# Substitutions in a nanobody against chloroplast translation initiation factor IF-1

## The starting design

The starting design was a 118-residue nanobody (VHH) that sat against chloroplast translation initiation factor IF-1 through its three complementarity-determining regions (CDRs) and part of its framework. All structures and binding effects described here were computed, and only experiments could confirm them.

Target sequence: MERQNLIEMEGVITESLPNAMFRVHLDNGFNVLAHISGKIRRNYIRILPGDRVKIELTPYDLTKGRITYRLRKR

Starting design: QVQLVESGGGLVQPGGSLRLSCAASGFTLSDYFMIWVRQAPGKGPEWIAYIYKEFIKIRDDSTKGRFTISRDNAKNTLYLQMTSLKPEDTALYYCARARGTGGGRSYRGPGTQVTVSS

In silico complex, binder last:
């Protein structure tokens, strides 16, 4: 199960992009491109610059992430 | 060329300690997101700890505070200190360089075997 080997990180949304993509500045200093999870999309949770989010990454590719929670609405 | 070589594994009794090393060549280790991963027989890979700049994260749900990660930039070497070892820690341990800042693909070493048995 690939999702069991995911790293969760926190960061802040810096930019909204087309197609529900976002730039995220992670707390460890990485900048990544992230897409929203299906649950976020289906529940119409709005993600905006300034929001604090949790993202999932694989240990081998930190250039793309998946937003799973909105921790703080901007 | 990028190379990662792990060492320090072996057979140890429960409650024992081991320090694993990961020697890196072909790149500066401190510039990259580095990860220790283990894989037990019949199981998928499990990340254990990572280090990037001053940021360290250890996977608490599986290590229960028994492992630490560090690096020595002068030796270009990554370490995993393991204590209070248990049979369930038996696995092939390897270090990996994550794909991210700096480009390119991920890299991993061949691993070093840790066997915890009475």
């Amino acid at each position: 199960m690939e999702r069991q080997n995911l790293i969760e990180m926190e960061g802040v949304i810096t930019e909204s992009l087309p197609n529900a993509m976002f730039r995220v500045h992670l707390d460890n200093g990485f900048n990544v491109l992230a897409h929203i999870s299906g649950k976020i999309r289906r529940n119409y949770i709005r993600i905006l610059p300034g929001d604090r989010v949790k993202i999932e990454l694989t240990p081998y590719d930190l250039t793309k992430g998946r937003i799973t929670y909105r921790l703080r609405k901007r | 060329q990028v190379q990662l070589v792990e060492s320090g594994g072996g057979l140890v009794q429960p409650g024992g300690s081991l320090r694993l090393s990961c020697a890196a060549s072909g790149f500066t280790l401190s510039d990259y997101f580095m990860i220790w991963v283990r894989q037990a027989p019949g199981k998928g890979p499990e990340w254990i700890a990572y280090i990037y700049k001053e940021f360290i994260k250890i996977r608490d749900d599986s290590t229960k505070g028994r492992f630490t990660i560090s690096r020595d930039n002068a030796k270009n070497t990554l370490y995993l200190q393991m204590t209070s070892l248990k049979p369930e820690d038996t696995a092939l341990y390897y270090c990996a360089r994550a794909r991210g800042t700096g480009g390119g693909r991920s890299y991993r070493g061949p691993g070093t075997q840790v066997t915890v048995s009475s």

Residues are numbered sequentially along each chain, not by an antibody scheme. In CDR1, Phe33 lay against target Met9, Phe30 and Leu62, and Ile35 met target Pro59. In CDR2, Tyr50 covered target Ile7 and Met9, Tyr52 and Phe55 flanked target Asn28, and Arg59 reached target Gln4. CDR3 ran along the target loop from Tyr60 to Leu62, while framework residues Pro45 and Trp47 hydrogen-bonded through their backbones to target Asn5.

Each mutant was made from, and compared with, the best design so far, called the template.

## F55R

As a variant of the template, F55R was predicted to be a weaker binder and was not kept. Binder Phe55 had rested against target Asp27 and Asn28. Arginine might seem a good partner for the aspartate, but the mutant could not be placed reliably. A flat ring may suit this surface better than a flexible, charged chain.

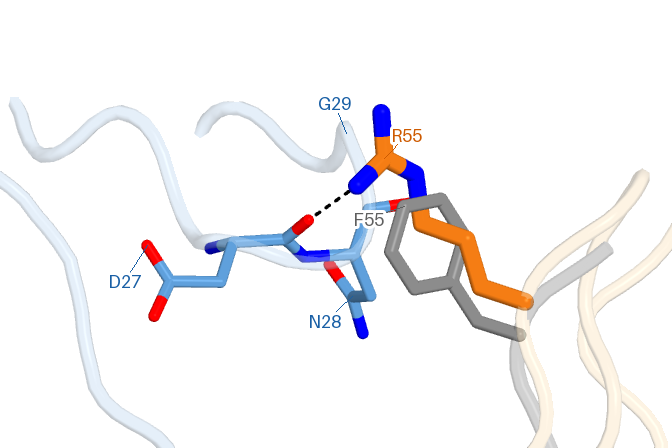
F55R near target Asp27, Asn28 and Gly29, with the old side chain in gray, the new one in orange and target residues in blue. Throughout, dashed lines are the polar contacts of just the one model drawn; only those that persist from model to model count as bonds in the text.

## G100Q

The G100Q mutant was scored against the template, and its predicted binding was better. Gly100 in CDR3 had only grazed target Thr63, whereas glutamine reached target Phe30, and binder Phe33 gained contact with target Ile7. The added side chain probably covered surface that glycine had left exposed. This mutant became the template.

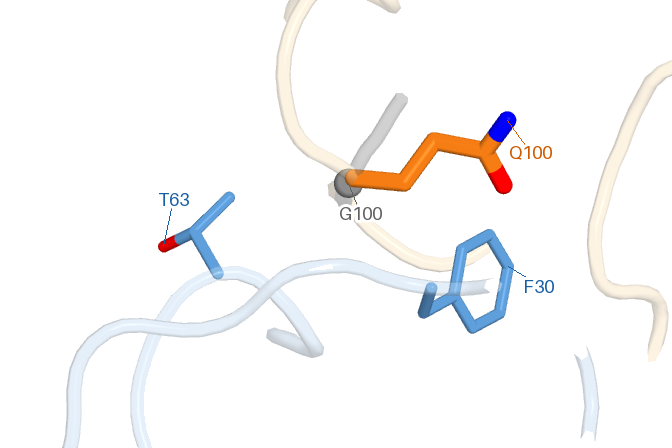
G100Q with target Phe30 and Thr63.

## F33Y + Y52L + R99N

Introducing F33Y + Y52L + R99N greatly decreased predicted affinity, and the set was dropped. Binder Phe33 had occupied a hydrophobic patch of target Ile7, Met9, Phe30 and Leu62, and Tyr52 had covered target Asn28 and Phe30. Binder Arg99 had formed a salt bridge with target Asp61. A hydroxyl in a nonpolar site, a missing ring or a lost charge could each be costly, but the substitutions came together and gave no dependable model.

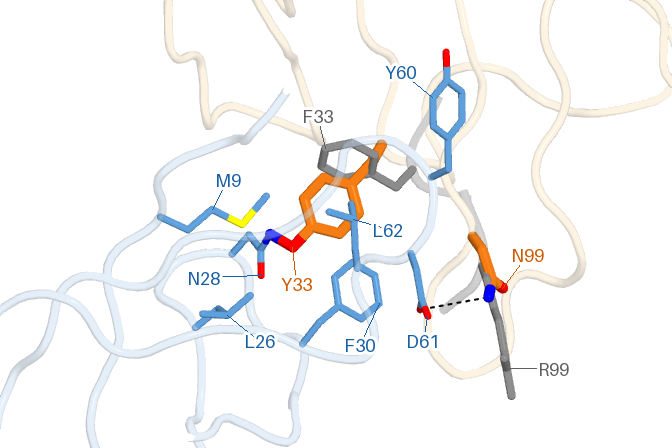
F33Y and R99N with target Met9, Phe30, Tyr60, Asp61 and Leu62.

## R59Q

R59Q was modelled as a weaker binder than the template, so arginine stayed. Binder Arg59 had hydrogen-bonded to the backbone of target Gln4, while glutamine held no lasting contact. The shorter, neutral side chain probably could not replace that bond, and a new contact between binder Pro45 and target Tyr60 did not compensate.

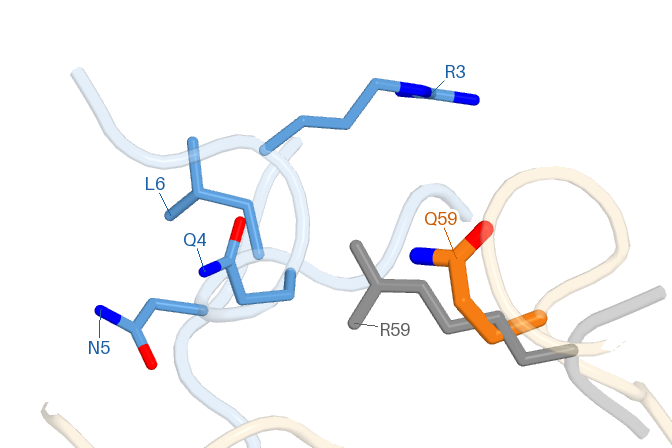
R59Q beside target Arg3, Gln4, Asn5 and Leu6.

## Y52A

When Y52A was scored against the template, its predicted binding was far worse, and it was rejected. Alanine removed the CDR2 ring that had lain against target Asn28 and Phe30, and no reliable binding position emerged. So large an effect from one substitution suggested that this ring was a main support of the interface.

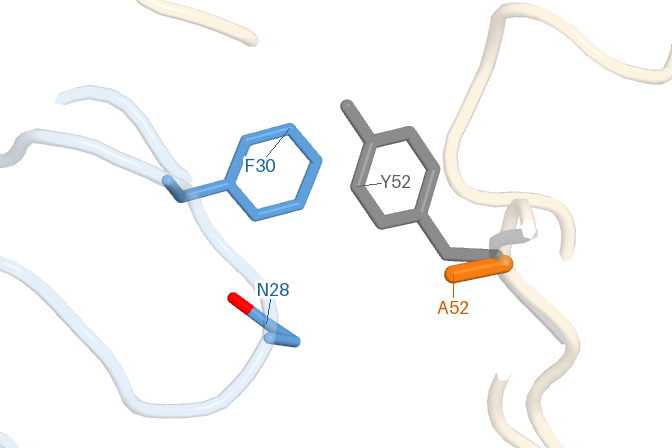
Y52A laid onto the earlier design's pose, with target Asn28 and Phe30.

## F33L + Y52H + F55W

Introducing F33L + Y52H + F55W sharply lowered computed affinity, and the template stood. The original rings had spanned the target's hydrophobic patch and the neighbouring Asp27 and Asn28. Leucine is smaller than phenylalanine, histidine smaller and more polar than tyrosine, and tryptophan bulkier than phenylalanine. The fit may have suffered at any of these sites, as the mutant's placement was too uncertain to tell.

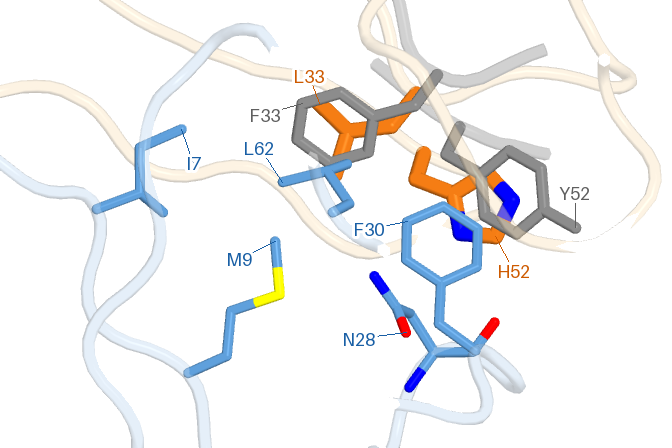
F33L and Y52H with target Ile7, Met9, Asn28, Phe30 and Leu62.

## G102P

As a variant of the template, G102P was a stronger predicted binder and was carried forward. Gly102 in CDR3 had made no steady contact, and proline only brushed target Thr63. Binder Phe55 lost contact with target Asp27, binder Thr101 lost a hydrogen bond to the backbone of target Asn31, and binder Arg99 came near the like-charged target Lys64. These contacts did not explain the gain, though proline may have stiffened the loop in a useful shape.

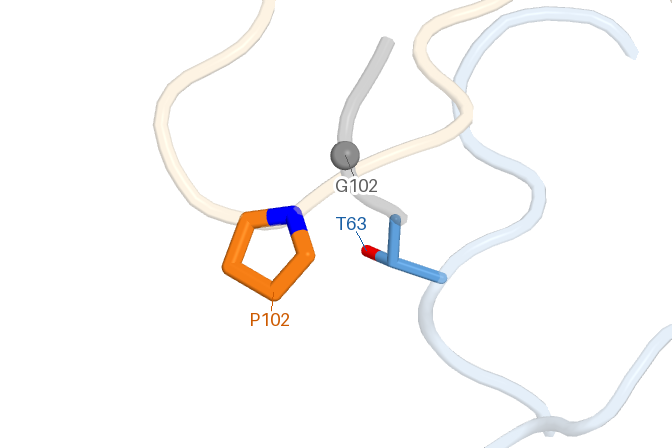
G102P near target Thr63, with the Gly102 binder laid onto the mutant's pose.

## F55Y + R99N + Q100Y

The F55Y + R99N + Q100Y mutant was judged far worse than the template in predicted binding and was discarded. Binder Tyr55 still met target Asn28. Binder Asn99 kept the backbone hydrogen bonds to target Tyr60 and Leu62, but offered target Asp61 a hydrogen bond in place of a salt bridge. Binder Tyr100 touched target Phe30 without reaching Leu62, as Gln100 had in this template. Either CDR3 substitution could have contributed.

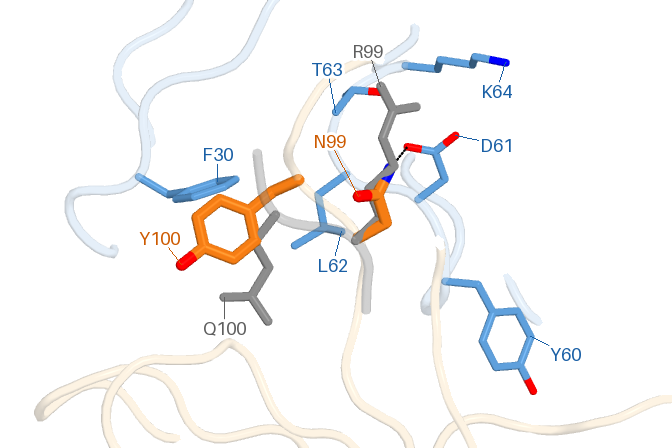
R99N and Q100Y with target Phe30 and Tyr60 through Lys64.

## F55Y

Introducing F55Y alone left predicted affinity about unchanged, and phenylalanine was retained. Both rings lay against target Asn28, so the extra hydroxyl appeared to be tolerated. This pointed to the CDR3 substitutions as the source of the preceding loss.

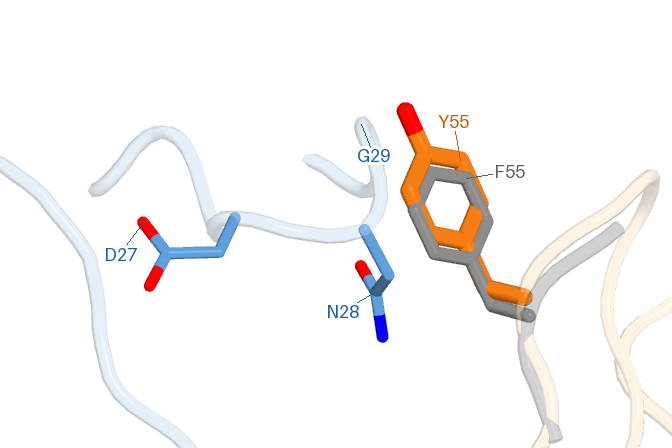
F55Y beside target Asp27, Asn28 and Gly29.

## Q100Y

On its own, Q100Y was a weaker predicted binder than the template and was not adopted. Tyrosine kept contact with target Phe30 but lost Leu62, and binder Phe33 no longer met target Phe30, perhaps because the new ring crowded it out. The drop was smaller than for F55Y + R99N + Q100Y, suggesting that R99N had added to that loss.

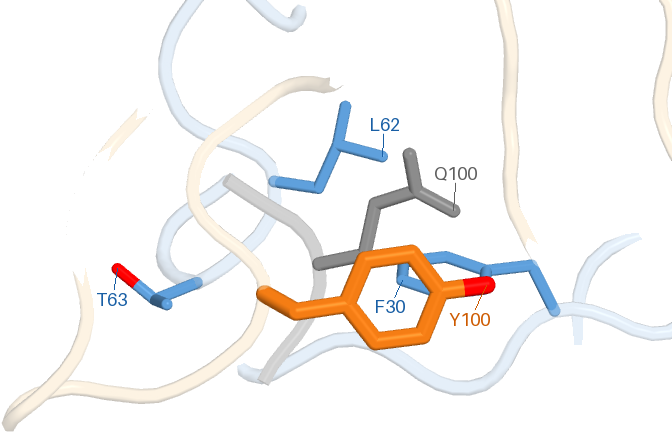
Q100Y with target Phe30, Leu62 and Thr63.

## R59M

Scored against the template, R59M had far worse predicted binding and was set aside. Methionine gave up the hydrogen bond to target Gln4 and settled against target Ile7. Binder Trp47 lost its hydrogen bonds to target Asn5 and Leu6, and binder Arg99 lost its backbone bond to target Tyr60. The new hydrophobic contact apparently came at the expense of a wider polar network.

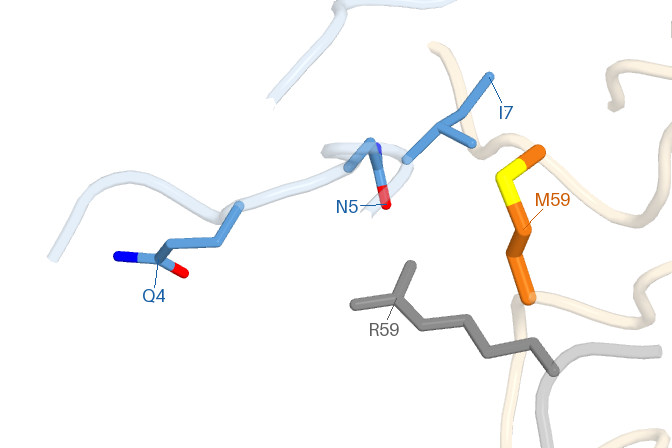
R59M with target Gln4, Asn5 and Ile7.

## T101S

Introducing T101S into CDR3 made little difference to computed affinity, so the template was unchanged. Threonine and serine both only skimmed target Thr63, and the methyl group that distinguishes them seemed to contribute little.

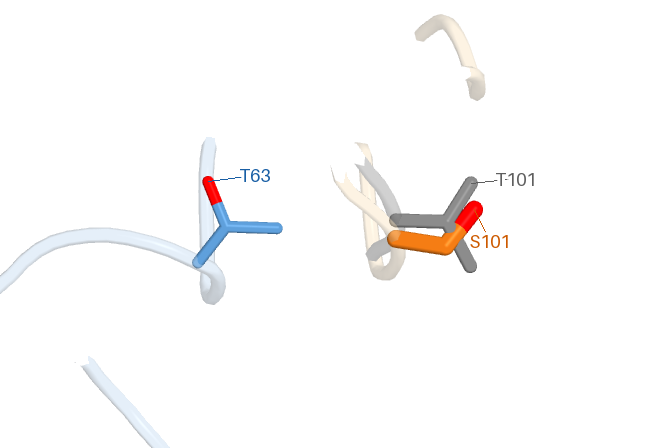
T101S beside target Thr63.

## Y52F + F55L + R59G

The Y52F + F55L + R59G mutant was predicted to be a much weaker binder and was not kept. Binder Phe52 lay against target Asn28 and Phe30, but Leu55 hardly reached target Asn28, and Gly59 lost the bond to target Gln4. Binder Trp47 also lost its bond to target Leu6, and binder Tyr50 left target Met9. Removing Arg59 was a plausible cause, given the other mutants there, although its share was not isolated.

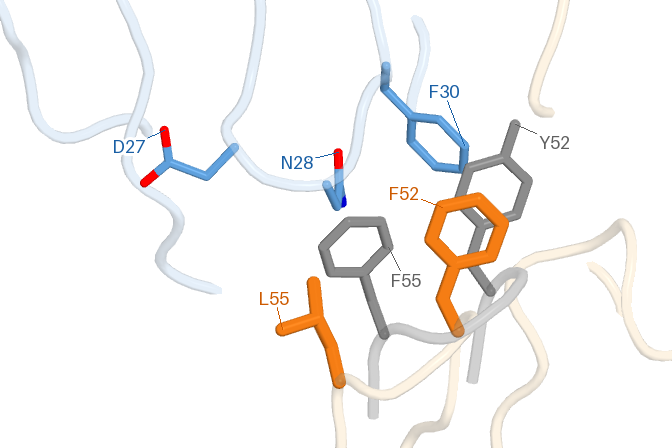
Y52F and F55L with target Asp27, Asn28 and Phe30.

## R59L

The predicted binding of R59L was judged far worse than the template's, and arginine again stayed. Like methionine, leucine exchanged the bond to target Gln4 for contact with target Ile7, and binder Trp47 lost its bonds to target Asn5 and Leu6. Binder Phe33 also left target Phe30. New contacts from binder Trp47 to target Tyr60 and from binder Tyr50 to target Asn28 evidently did not make up the difference.

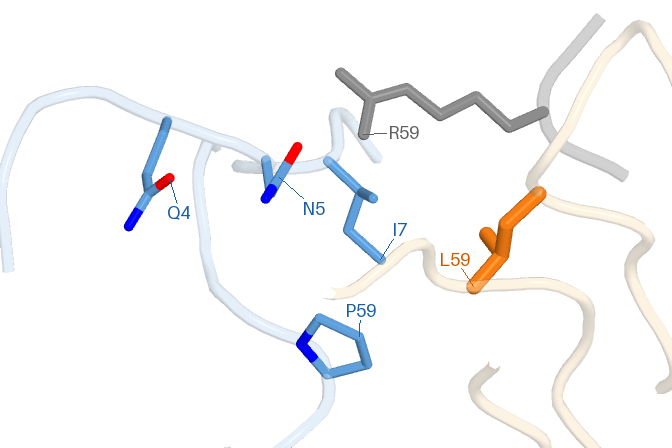
R59L with target Gln4, Asn5, Ile7 and Pro59.

## Y50L + A98P + T101I

Introducing Y50L + A98P + T101I increased predicted affinity, and all three entered the template. Binder Leu50 met target Pro59, whereas tyrosine had covered target Ile7 and Met9. Binder Pro98 kept alanine's contact with target Tyr60 but not Leu62, and binder Ile101 still only grazed target Thr63.

Backbone hydrogen bonds formed from binder Pro45 and Trp47 to target Tyr60, against which Trp47 also packed. Meanwhile, Trp47 lost its bonds to target Asn5 and Leu6, and binder Arg59 its bond to target Gln4. Closer engagement of the target's Pro59 and Tyr60 may have outweighed these losses, but no single substitution could be credited.

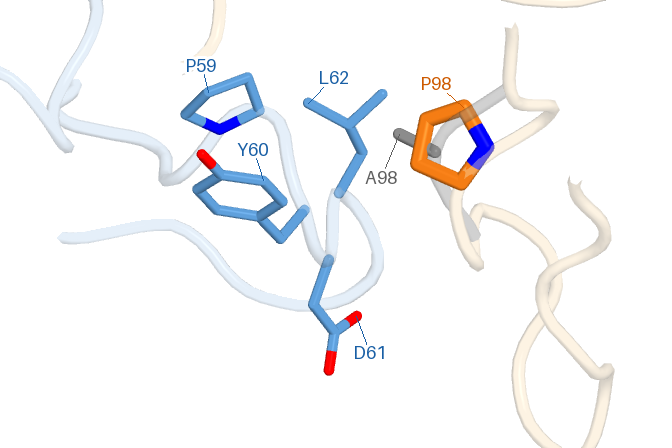
A98P with target Pro59, Tyr60, Asp61 and Leu62.

## P98M

As a variant of the template, P98M was expected to bind more weakly, so proline was kept. Methionine contacted target Pro59 and Leu62 instead of Tyr60, and the backbone bonds of binder Pro45 and Trp47 moved from target Tyr60 back to Asn5. The compact, rigid proline probably supported the arrangement around Tyr60 better.

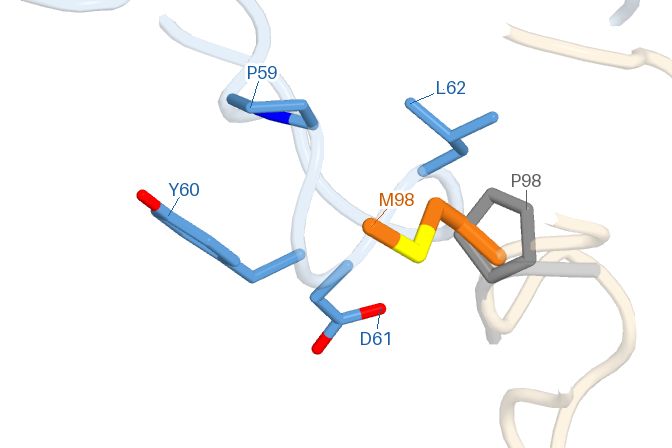
P98M with target Pro59, Tyr60, Asp61 and Leu62.

## The final design

The best design carried Y50L + A98P + G100Q + T101I + G102P. Its predicted binding was far better than that of the starting design, and its interface was modelled with moderate confidence.

Final design: QVQLVESGGGLVQPGGSLRLSCAASGFTLSDYFMIWVRQAPGKGPEWIALIYKEFIKIRDDSTKGRFTISRDNAKNTLYLQMTSLKPEDTALYYCARPRQIPGGRSYRGPGTQVTVSS

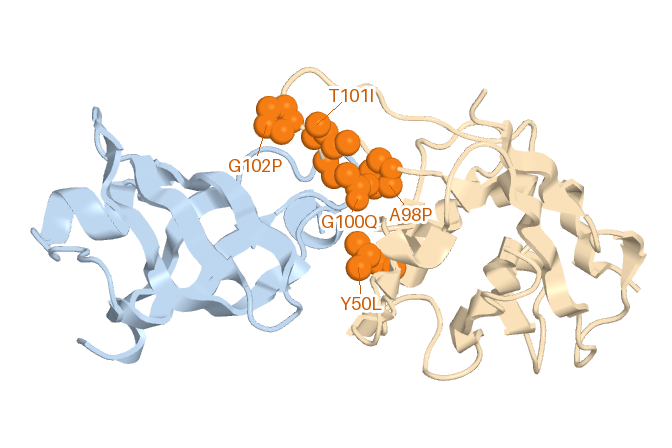
The whole final complex, with the target in pale blue, the binder in pale orange and side chains that differ from the start as orange spheres.

## What the target wants from a binder

The predictions favored aromatic binder residues over the target's Met9, Asn28, Phe30 and Leu62: Phe33, Tyr52, and phenylalanine or tyrosine at 55. Alanine at 52 and arginine at 55 were disfavored, while the case for Phe33 rested on its contacts and on combined mutants. At binder position 100, glutamine suited the same patch better than glycine or tyrosine.

Along the target loop from Pro59 to Thr63, the models favored binder Arg99 paired with target Asp61, proline over methionine at 98, and proline over glycine at 102. Binder Ile35, Val37, Trp47 and Leu50 supplied nonpolar packing around target Pro59 and Tyr60, although Leu50, like the peripheral Ile101, was never tested alone.

At binder position 59, arginine was preferred to every replacement tried, with methionine and leucine especially poor. Those comparisons preceded the shift toward target Tyr60, after which Arg59 lay against target Gln4 without its hydrogen bond. Overall, the predictions favored keeping the aromatic cover and both arginines, and avoiding hydrophobic replacements at 59 even where they added a contact.